# Nanobody mutants against a Poribacteria anti-sigma factor antagonist

The target was the anti-sigma factor antagonist of a Poribacteria bacterium, or possibly one domain of it.

Target sequence: MQVNVRHKGNITILDIEGKVIGADALALKSIIDQQIEAANNEAEQEEKLNLILNMERVQMMDSSGLGVLVASYTTIRRNDGRVVLLNLGGNIRSLIVMAKLMTIFDCYNTEAEAIGHFL

Starting nanobody, numbered sequentially along the chain: QVQLQESGGGLVQAGGSLRLSCAASGSISSFDLLGWYRQAPGKEREFVAAITSSGTTKYRDSVKGRFTISRDNAKNTVYLQMNSLKPEDTAVYYCAAGRVSDSTIFDYWGQGTQVTVSS

Predicted complex (target, then binder):
């Protein structure tokens, strides 16, 4: 699994590639937690985390991966942050639907519309 | 380099309407996001409205239902229809444009047009 971290204004974008399973799910959680900590340490600007998870290149997720999405959502919301999903593939979308997570996450099909969520 | 020029500002009575225009020196179809911001004296510049290349709109809560953003790609123009104006809407209004490939949300800005709403 690879994760590219991008910044666009006050928005953090994680471009996630590969399989989010087992130990890689924990690595993703660690990366997300680092973004939460970085946002909390910006005392001069009082920034809350605005996070886009770009799922376009996610090939596979297991129950550990889905659990990381839920845990990260909870932690981000507790820190007054927001998180959205971008470019869910058909198979990943089906997993999220079956886990009853589509009511929790806002999902977008373009980066411009995901950015618009935070305006 | 693309240049943005606002027009249509002026003095209006509370409850009145104004239509702002933003003319671009180049094609606006190349932008993923087009928007309007405003800045009152002594305050931070604040988001007013945005429209994506797909036509999805976003509004600041305080203007929702009163303001309408639109675009005319053939005329290379972005509009802000402002109805039911309040003294609190008094500000310099800025047109903004951006691409998802850029490092900020909006990279191109107009010089602004003054809107003054008298009570």
């Amino acid at each position: 699994m690879q994760v590219n971290v991008r910044h666009k204004g006050n928005i953090t974008i994680l471009d996630i590639e590969g399989k989010v399973i087992g130990a890689d799910a924990l690595a993703l959680k660690s990366i997300i937690d680092q973004q939460i900590e970085a946002a909390n340490n910006e005392a001069e600007q009082e920034e809350k985390l605005n996070l886009i998870l770009n799922m376009e290149r996610v090939q596979m997720m297991d129950s550990s991966g889905l659990g990381v999405l839920v845990a990260s959502y909870t932690t981000i919301r507790r820190n007054d942050g927001r998180v959205v999903l971008l470019n869910l593939g058909g198979n990943i979308r089906s997993l999220i639907v079956m886990a009853k997570l589509m009511t929790i996450f806002d999902c977008y099909n373009t980066e411009a519309e995901a950015i618009g969520h935070f305006l | 380099q693309v240049q943005l020029q606002e027009s249509g500002g002026g003095l209006v009575q509370a409850g009145g309407s104004l239509r702002l225009s933003c003319a671009a020196s180049g094609s606006i179809s190349s932008f993923d996001l087009l928007g309007w911001y405003r800045q009152a004296p002594g305050k931070e510049r604040e988001f007013v409205a945005a429209i994506t290349s797909s036509g999805t709109t976003k509004y600041r809560d305080s203007v929702k239902g009163r303001f309408t953003i639109s675009r005319d790609n053939a005329k290379n123009t972005v509009y802000l229809q402002m109805n039911s104006l309040k003294p609190e809407d008094t500000a310099v209004y800025y047109c903004a444009a951006g691409r998802v490939s850029d490092s900020t949300i909006f990279d191109y800005w107009g010089q602004g047009t003054q809107v003054t709403v008298s009570s």

All structures and outcomes described here were predicted by computation, and none was measured in an experiment.

## 1. D102Q

The CDR3 mutant D102Q was predicted to bind worse than the starting nanobody, which remained the running best. D102 had hydrogen-bonded to target K8 through its backbone, and the mutant could not be placed reliably on the target. Glutamine offers the same backbone groups, so that contact alone did not explain the loss.

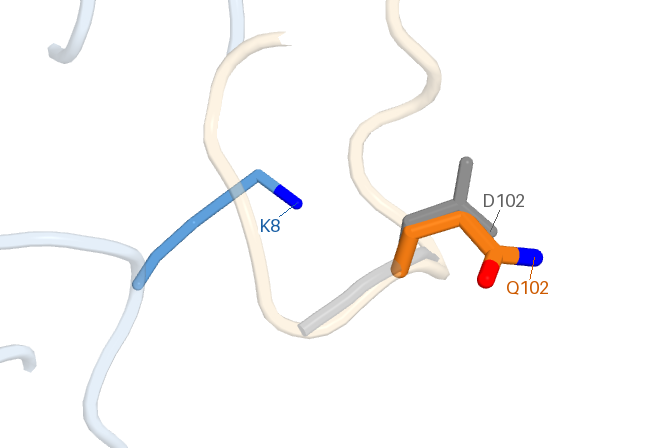
D102Q beside target K8, with the old side chain in gray, the new one in orange and the target in blue. Throughout, dashed lines are the polar contacts of just the one model drawn; a bond that most other predictions lack is treated as absent in the text.

## 2. T104E

T104E, also in CDR3, improved predicted binding and was carried forward. The backbone of T104 had hydrogen-bonded to target K8, whereas E104 only grazed target K8 and G9. A negative charge near the lysine may have helped, although no salt bridge was seen.

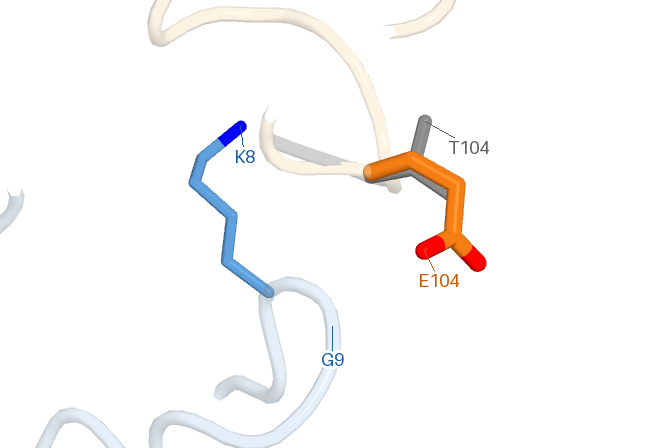
T104E with target K8 and G9.

## 3. L33Y, D102W and I105Q

The combination of L33Y, D102W and I105Q scored far below the running best. L33 in CDR1 had rested against target I115, the D102 backbone had bonded to target K8, and I105 in CDR3 had contacted target K8, I11, I115 and L119. The mutant had no dependable binding pose. Added aromatic bulk or a polar amide on this largely hydrophobic patch could have been responsible, but the effects were not separated.

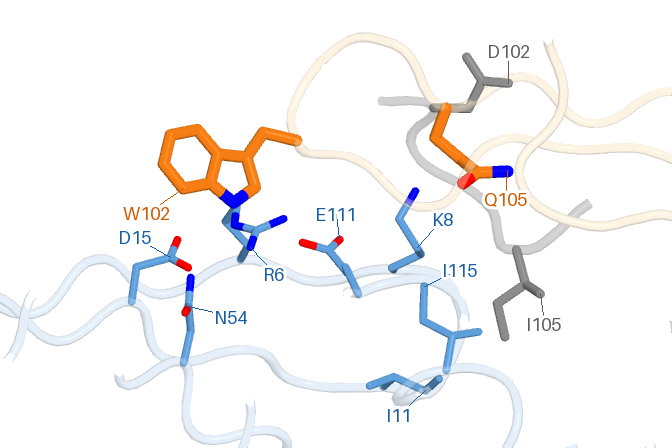
D102W and I105Q superimposed on the earlier pose, near target residues including K8, I11 and I115.

## 4. S54G

Predicted binding was essentially unchanged by S54G in CDR2, and serine was retained. S54 had formed a hydrogen bond to target E113, while glycine made no persistent contact. This bond therefore appeared dispensable, perhaps because binder T56 also engaged the same glutamate.

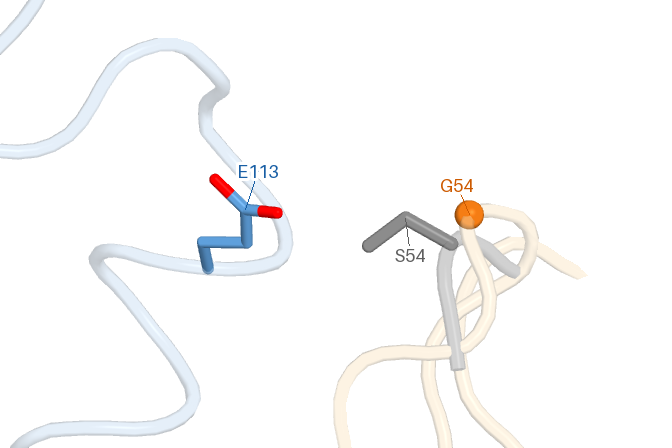
S54G next to target E113.

## 5. R99Q

The CDR3 mutation R99Q was predicted to be highly damaging and was dropped. The backbone of R99 had hydrogen-bonded to target K8, and no reliable complex emerged with glutamine. Since that bond did not involve the arginine side chain, the contacts left the size of the loss unexplained.

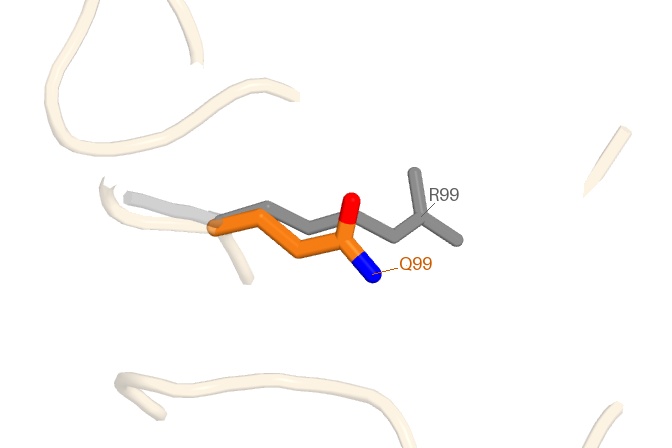
R99Q, with no target residue near enough to be drawn.

## 6. S101I

With S101I, predicted binding was greatly reduced, and the running best stood. S101 in CDR3 had made only marginal contact with target K8, and the mutant's placement was uncertain. A branched hydrophobic side chain may have disturbed the loop's shape, though the contacts did not establish this.

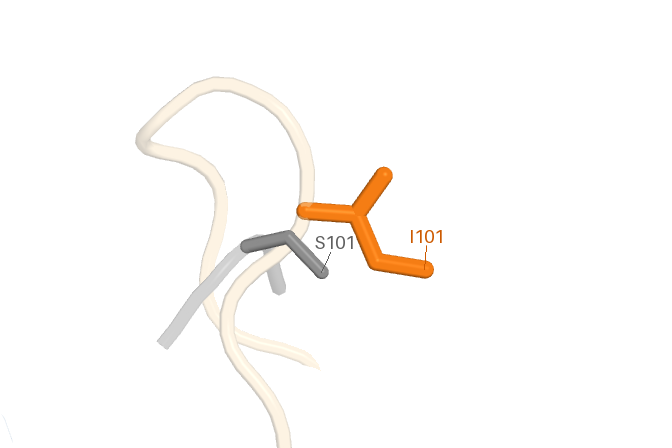
S101I laid over the earlier pose, with no target residue in drawing range.

## 7. T52H

The CDR2 mutant T52H was far inferior to the running best by the score. Threonine had lain against target E113, while the histidine mutant found no well-defined pose. The rigid, polar imidazole ring may have fitted poorly against this target helix.

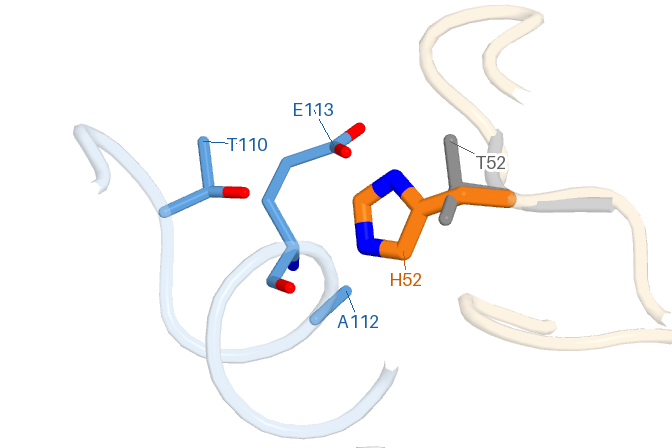
T52H overlaid on the earlier pose, with target T110, A112 and E113.

## 8. V100Y

V100Y was predicted to bind much worse than the running best. V100 in CDR3 had linked two parts of the target, bonding to strand residue K8 through its backbone and packing against helix residues E111 and A112. The mutant could not be positioned with confidence, which suggested that a space suited to valine could not take a large aromatic ring.

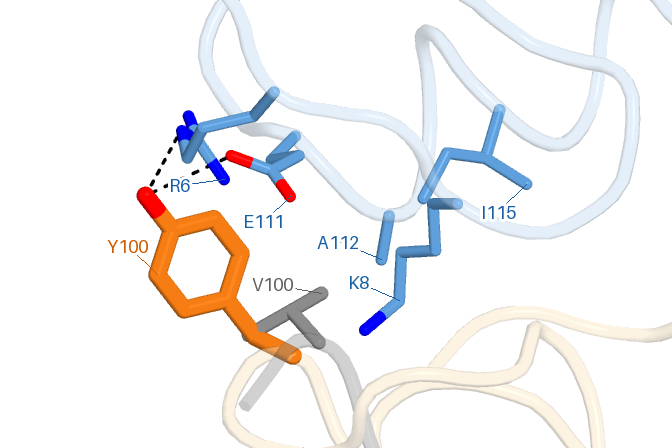
V100Y among target R6, K8, E111, A112 and I115.

## 9. V100L, E104S and I105L

Together, V100L, E104S and I105L sharply reduced predicted binding, and none was kept. V100 had packed against target E111 and A112, I105 against target K8, I11, I115 and L119, and E104 had been peripheral. No trustworthy pose was obtained for the mutant. Both leucines preserved hydrophobicity but removed branching at the β-carbon, so shape may have mattered, as may the lost charge at binder position 104.

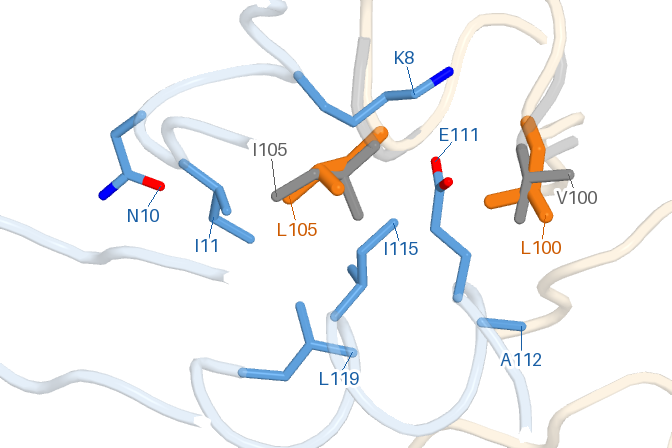
V100L and I105L with target residues including K8, I11, E111, A112 and I115.

## 10. T57L, D102G and S103D

The mutant carrying T57L, D102G and S103D scored above the running best and replaced it. Binder position 57 in CDR2 made no lasting target contact before or after, and G102 preserved the backbone hydrogen bond to target K8. S103 had shared a backbone-to-backbone bond with target G9, whereas D103 only brushed target H7, K8 and G9, although the bond reappeared in later models. Binder K58 also lost its bond to the backbone of target H117.

These contacts did not account for the gain. Glycine's flexibility or the relocated negative charge may have suited the loop, but no single mutation could be credited.

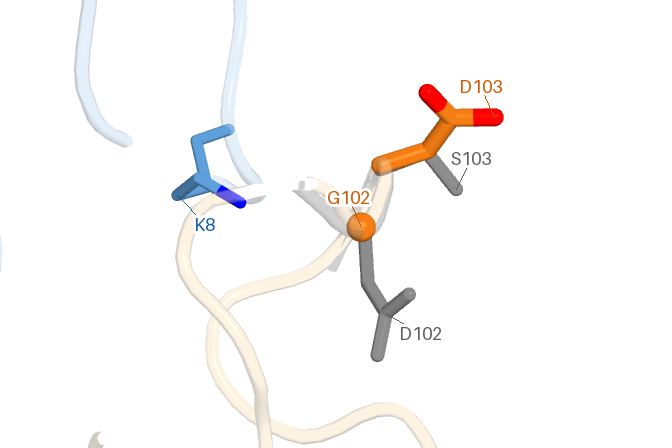
D102G and S103D near target K8.

## 11. S54Y

S54Y was inferior by the score to the new running best. The serine hydrogen bond to target E113 gave way to tyrosine packing against target T110 and E113. Because glycine had been tolerated here, the ring's bulk was a likelier cause than the missing bond.

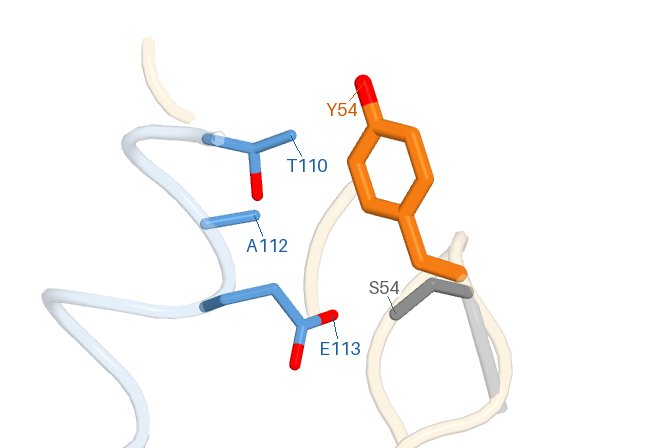
S54Y alongside target T110, A112 and E113.

## 12. S54R, T56N and E104W

Combining S54R, T56N and E104W was predicted to be severely damaging. In the running best, S54 and T56 had both hydrogen-bonded to target E113, and the E104 backbone had bonded to target K8. The mutant lacked a reliable pose. Changing both CDR2 partners of the glutamate, or putting tryptophan near the lysine, may have outweighed any attraction offered by the new arginine.

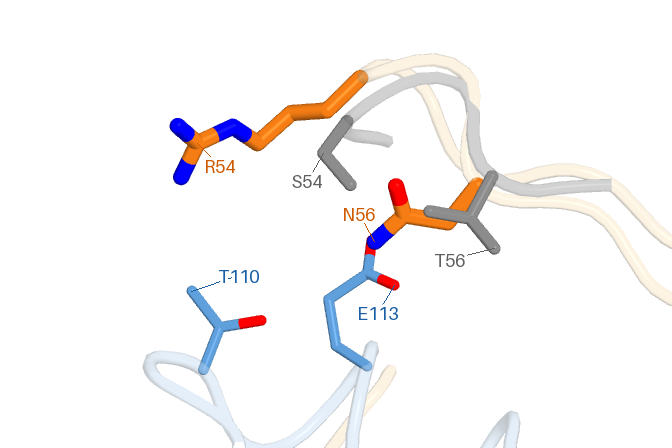
S54R and T56N mapped onto the earlier pose, with target T110 and E113.

## 13. T52L

T52L was predicted to be advantageous and became part of the running best. In the preceding design, T52 had both packed against and hydrogen-bonded to target E113, and leucine kept only the packing. Its flexible aliphatic side chain may have fitted the glutamate's methylene groups better than either the shorter threonine or the rigid histidine ring.

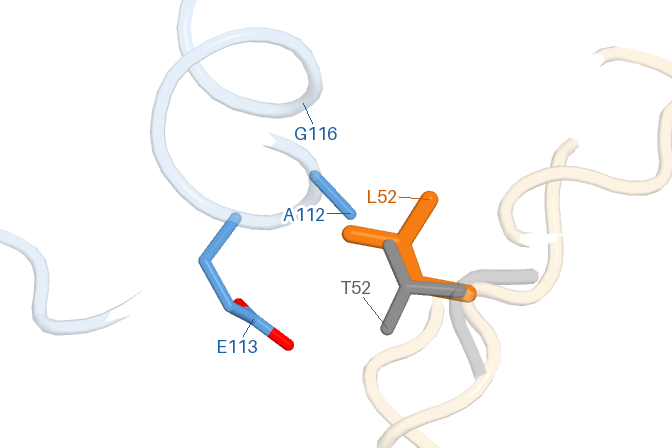
T52L with target A112, E113 and G116.

## 14. E104H

The E104H mutant scored about level with the running best, so glutamate stayed. Both residues made only glancing contact with target K8 and G9. A negative charge was apparently not required here, at least with binder D103 alongside, which weakened a purely electrostatic reading of T104E.

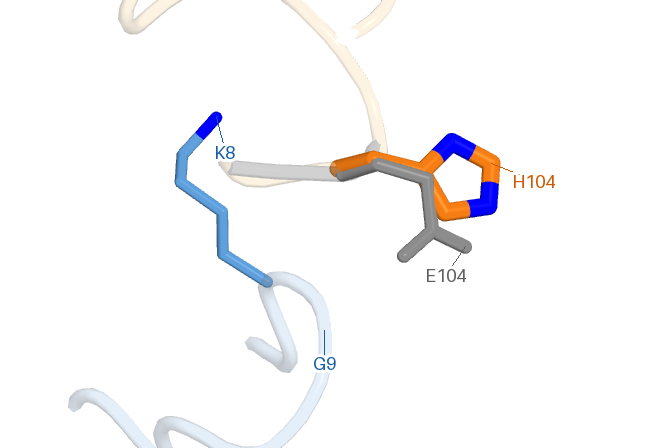
E104H beside target K8 and G9.

## 15. S101D, D103T and I105E

Predicted binding was reduced by S101D, D103T and I105E together, and they were not retained. D101, like serine, scarcely reached target K8, and T103 maintained the backbone bond with target G9. E105 still lay against target I11 and I115 but lost the packing with target K8, while the binder's E104 backbone gained a bond to that lysine. A carboxylate against two isoleucines was a plausible cost, though it was not tested alone.

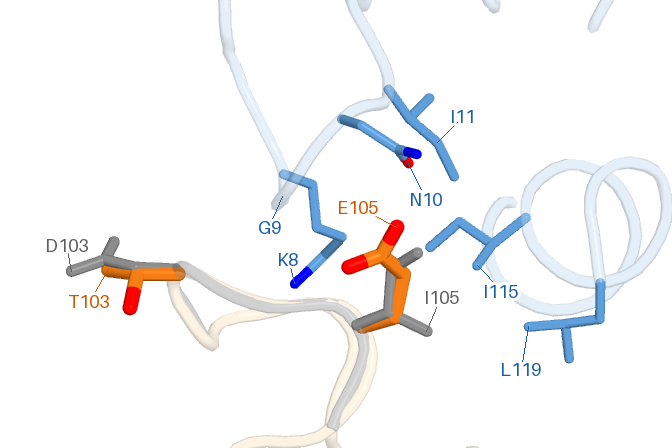
D103T and I105E with target residues including K8, G9, I11 and I115.

## 16. R99N

R99N was predicted to be tolerated, with no clear gain, and arginine was kept. Asparagine only skirted target K8, without the earlier backbone bond, and binder F106 lost its packing against target L119. Neither contact seemed essential in this background. The contacts did not explain why the similar glutamine had fared so poorly in an earlier one.

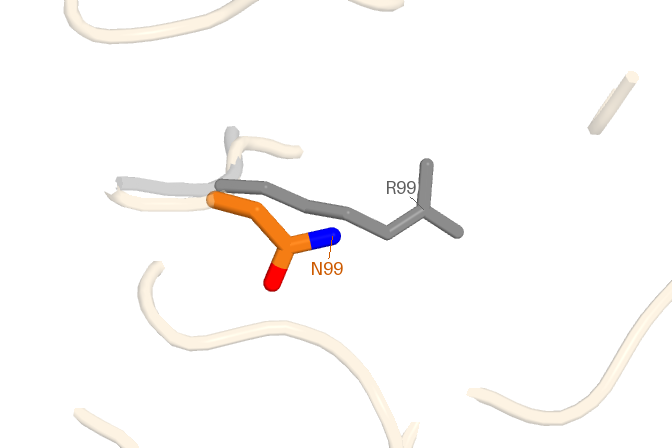
R99N, with no target residue close enough to appear.

## 17. I105V

I105V left predicted binding about the same and was not adopted. Valine retained the packing against target K8 and I115 but no longer reached target I11. A smaller β-branched hydrophobic residue thus appeared sufficient.

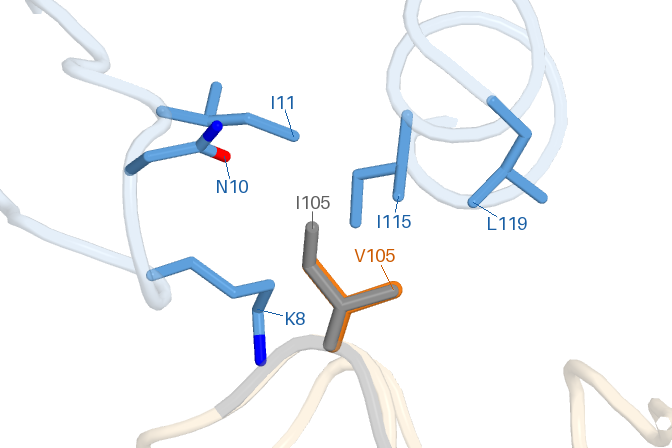
I105V among target K8, N10, I11, I115 and L119.

## 18. L52T, R99H and I105L

The mutant with L52T, R99H and I105L scored far below the running best. T52 regained its hydrogen bond to target E113, and H99 kept the backbone bond to target K8. L105 contacted target K8 and I11 but not I115, and binder F106 lost its packing with target L119. Reversing the favorable T52L probably contributed. Losing target I115, which valine had still reached, may also have mattered, but the three effects could not be apportioned.

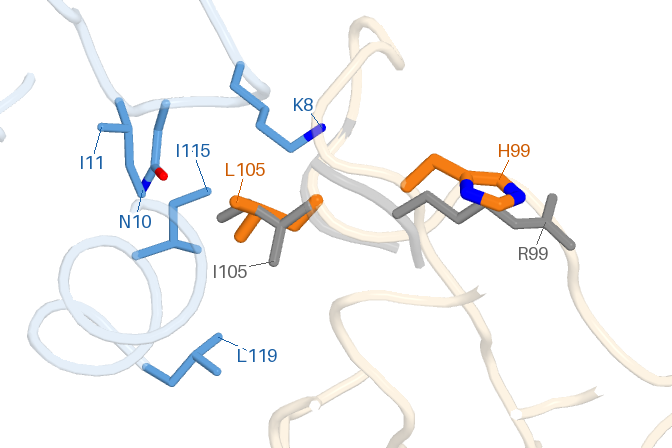
R99H and I105L with target K8, N10, I11, I115 and L119.

## The best design and what the predictions favor

The best design overall was mutant 13, which carried T52L, T57L, D102G, S103D and T104E. It was predicted to bind far better than the starting nanobody, and its interface was modelled with confidence.

Final sequence: QVQLQESGGGLVQAGGSLRLSCAASGSISSFDLLGWYRQAPGKEREFVAAILSSGTLKYRDSVKGRFTISRDNAKNTVYLQMNSLKPEDTAVYYCAAGRVSGDEIFDYWGQGTQVTVSS

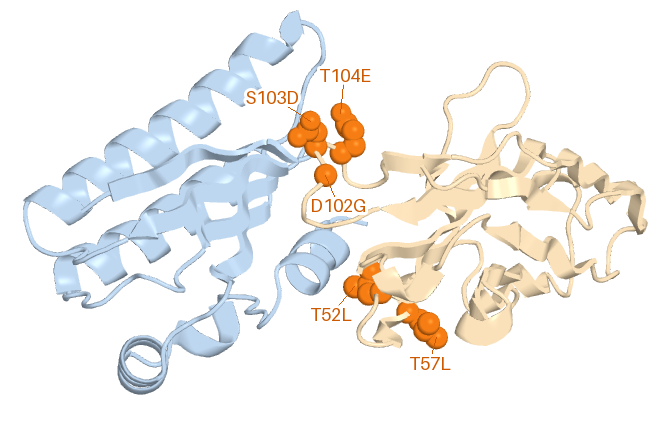
The whole final complex, with the target in pale blue, the binder in pale orange and the side chains that differ from the start as orange spheres.

The predictions favored a CDR3 that held target K8 and G9 through backbone hydrogen bonds, from binder R99, V100, G102 and D103. Beside these, they favored compact, β-branched hydrophobic side chains: valine at 100 against target E111 and A112, and isoleucine or valine at 105 against target K8 and I115. Binder position 104 accepted glutamate or histidine, and 99 accepted arginine or asparagine.

In CDR2, the preferred arrangement was leucine at 52 against target E113, with a small residue at 54. Binder T56 bonded to the same glutamate, K58 bonded to the backbone of target G116, and binder F47 and F106 covered target L119, though none of these binder positions was varied alone.

The predictions argued against aromatic rings at binder positions 52, 54 and 100, glutamine at 99 or 102, and isoleucine at 101. Glutamine, glutamate and leucine at 105 also looked unfavorable, although that evidence came only from combined mutations.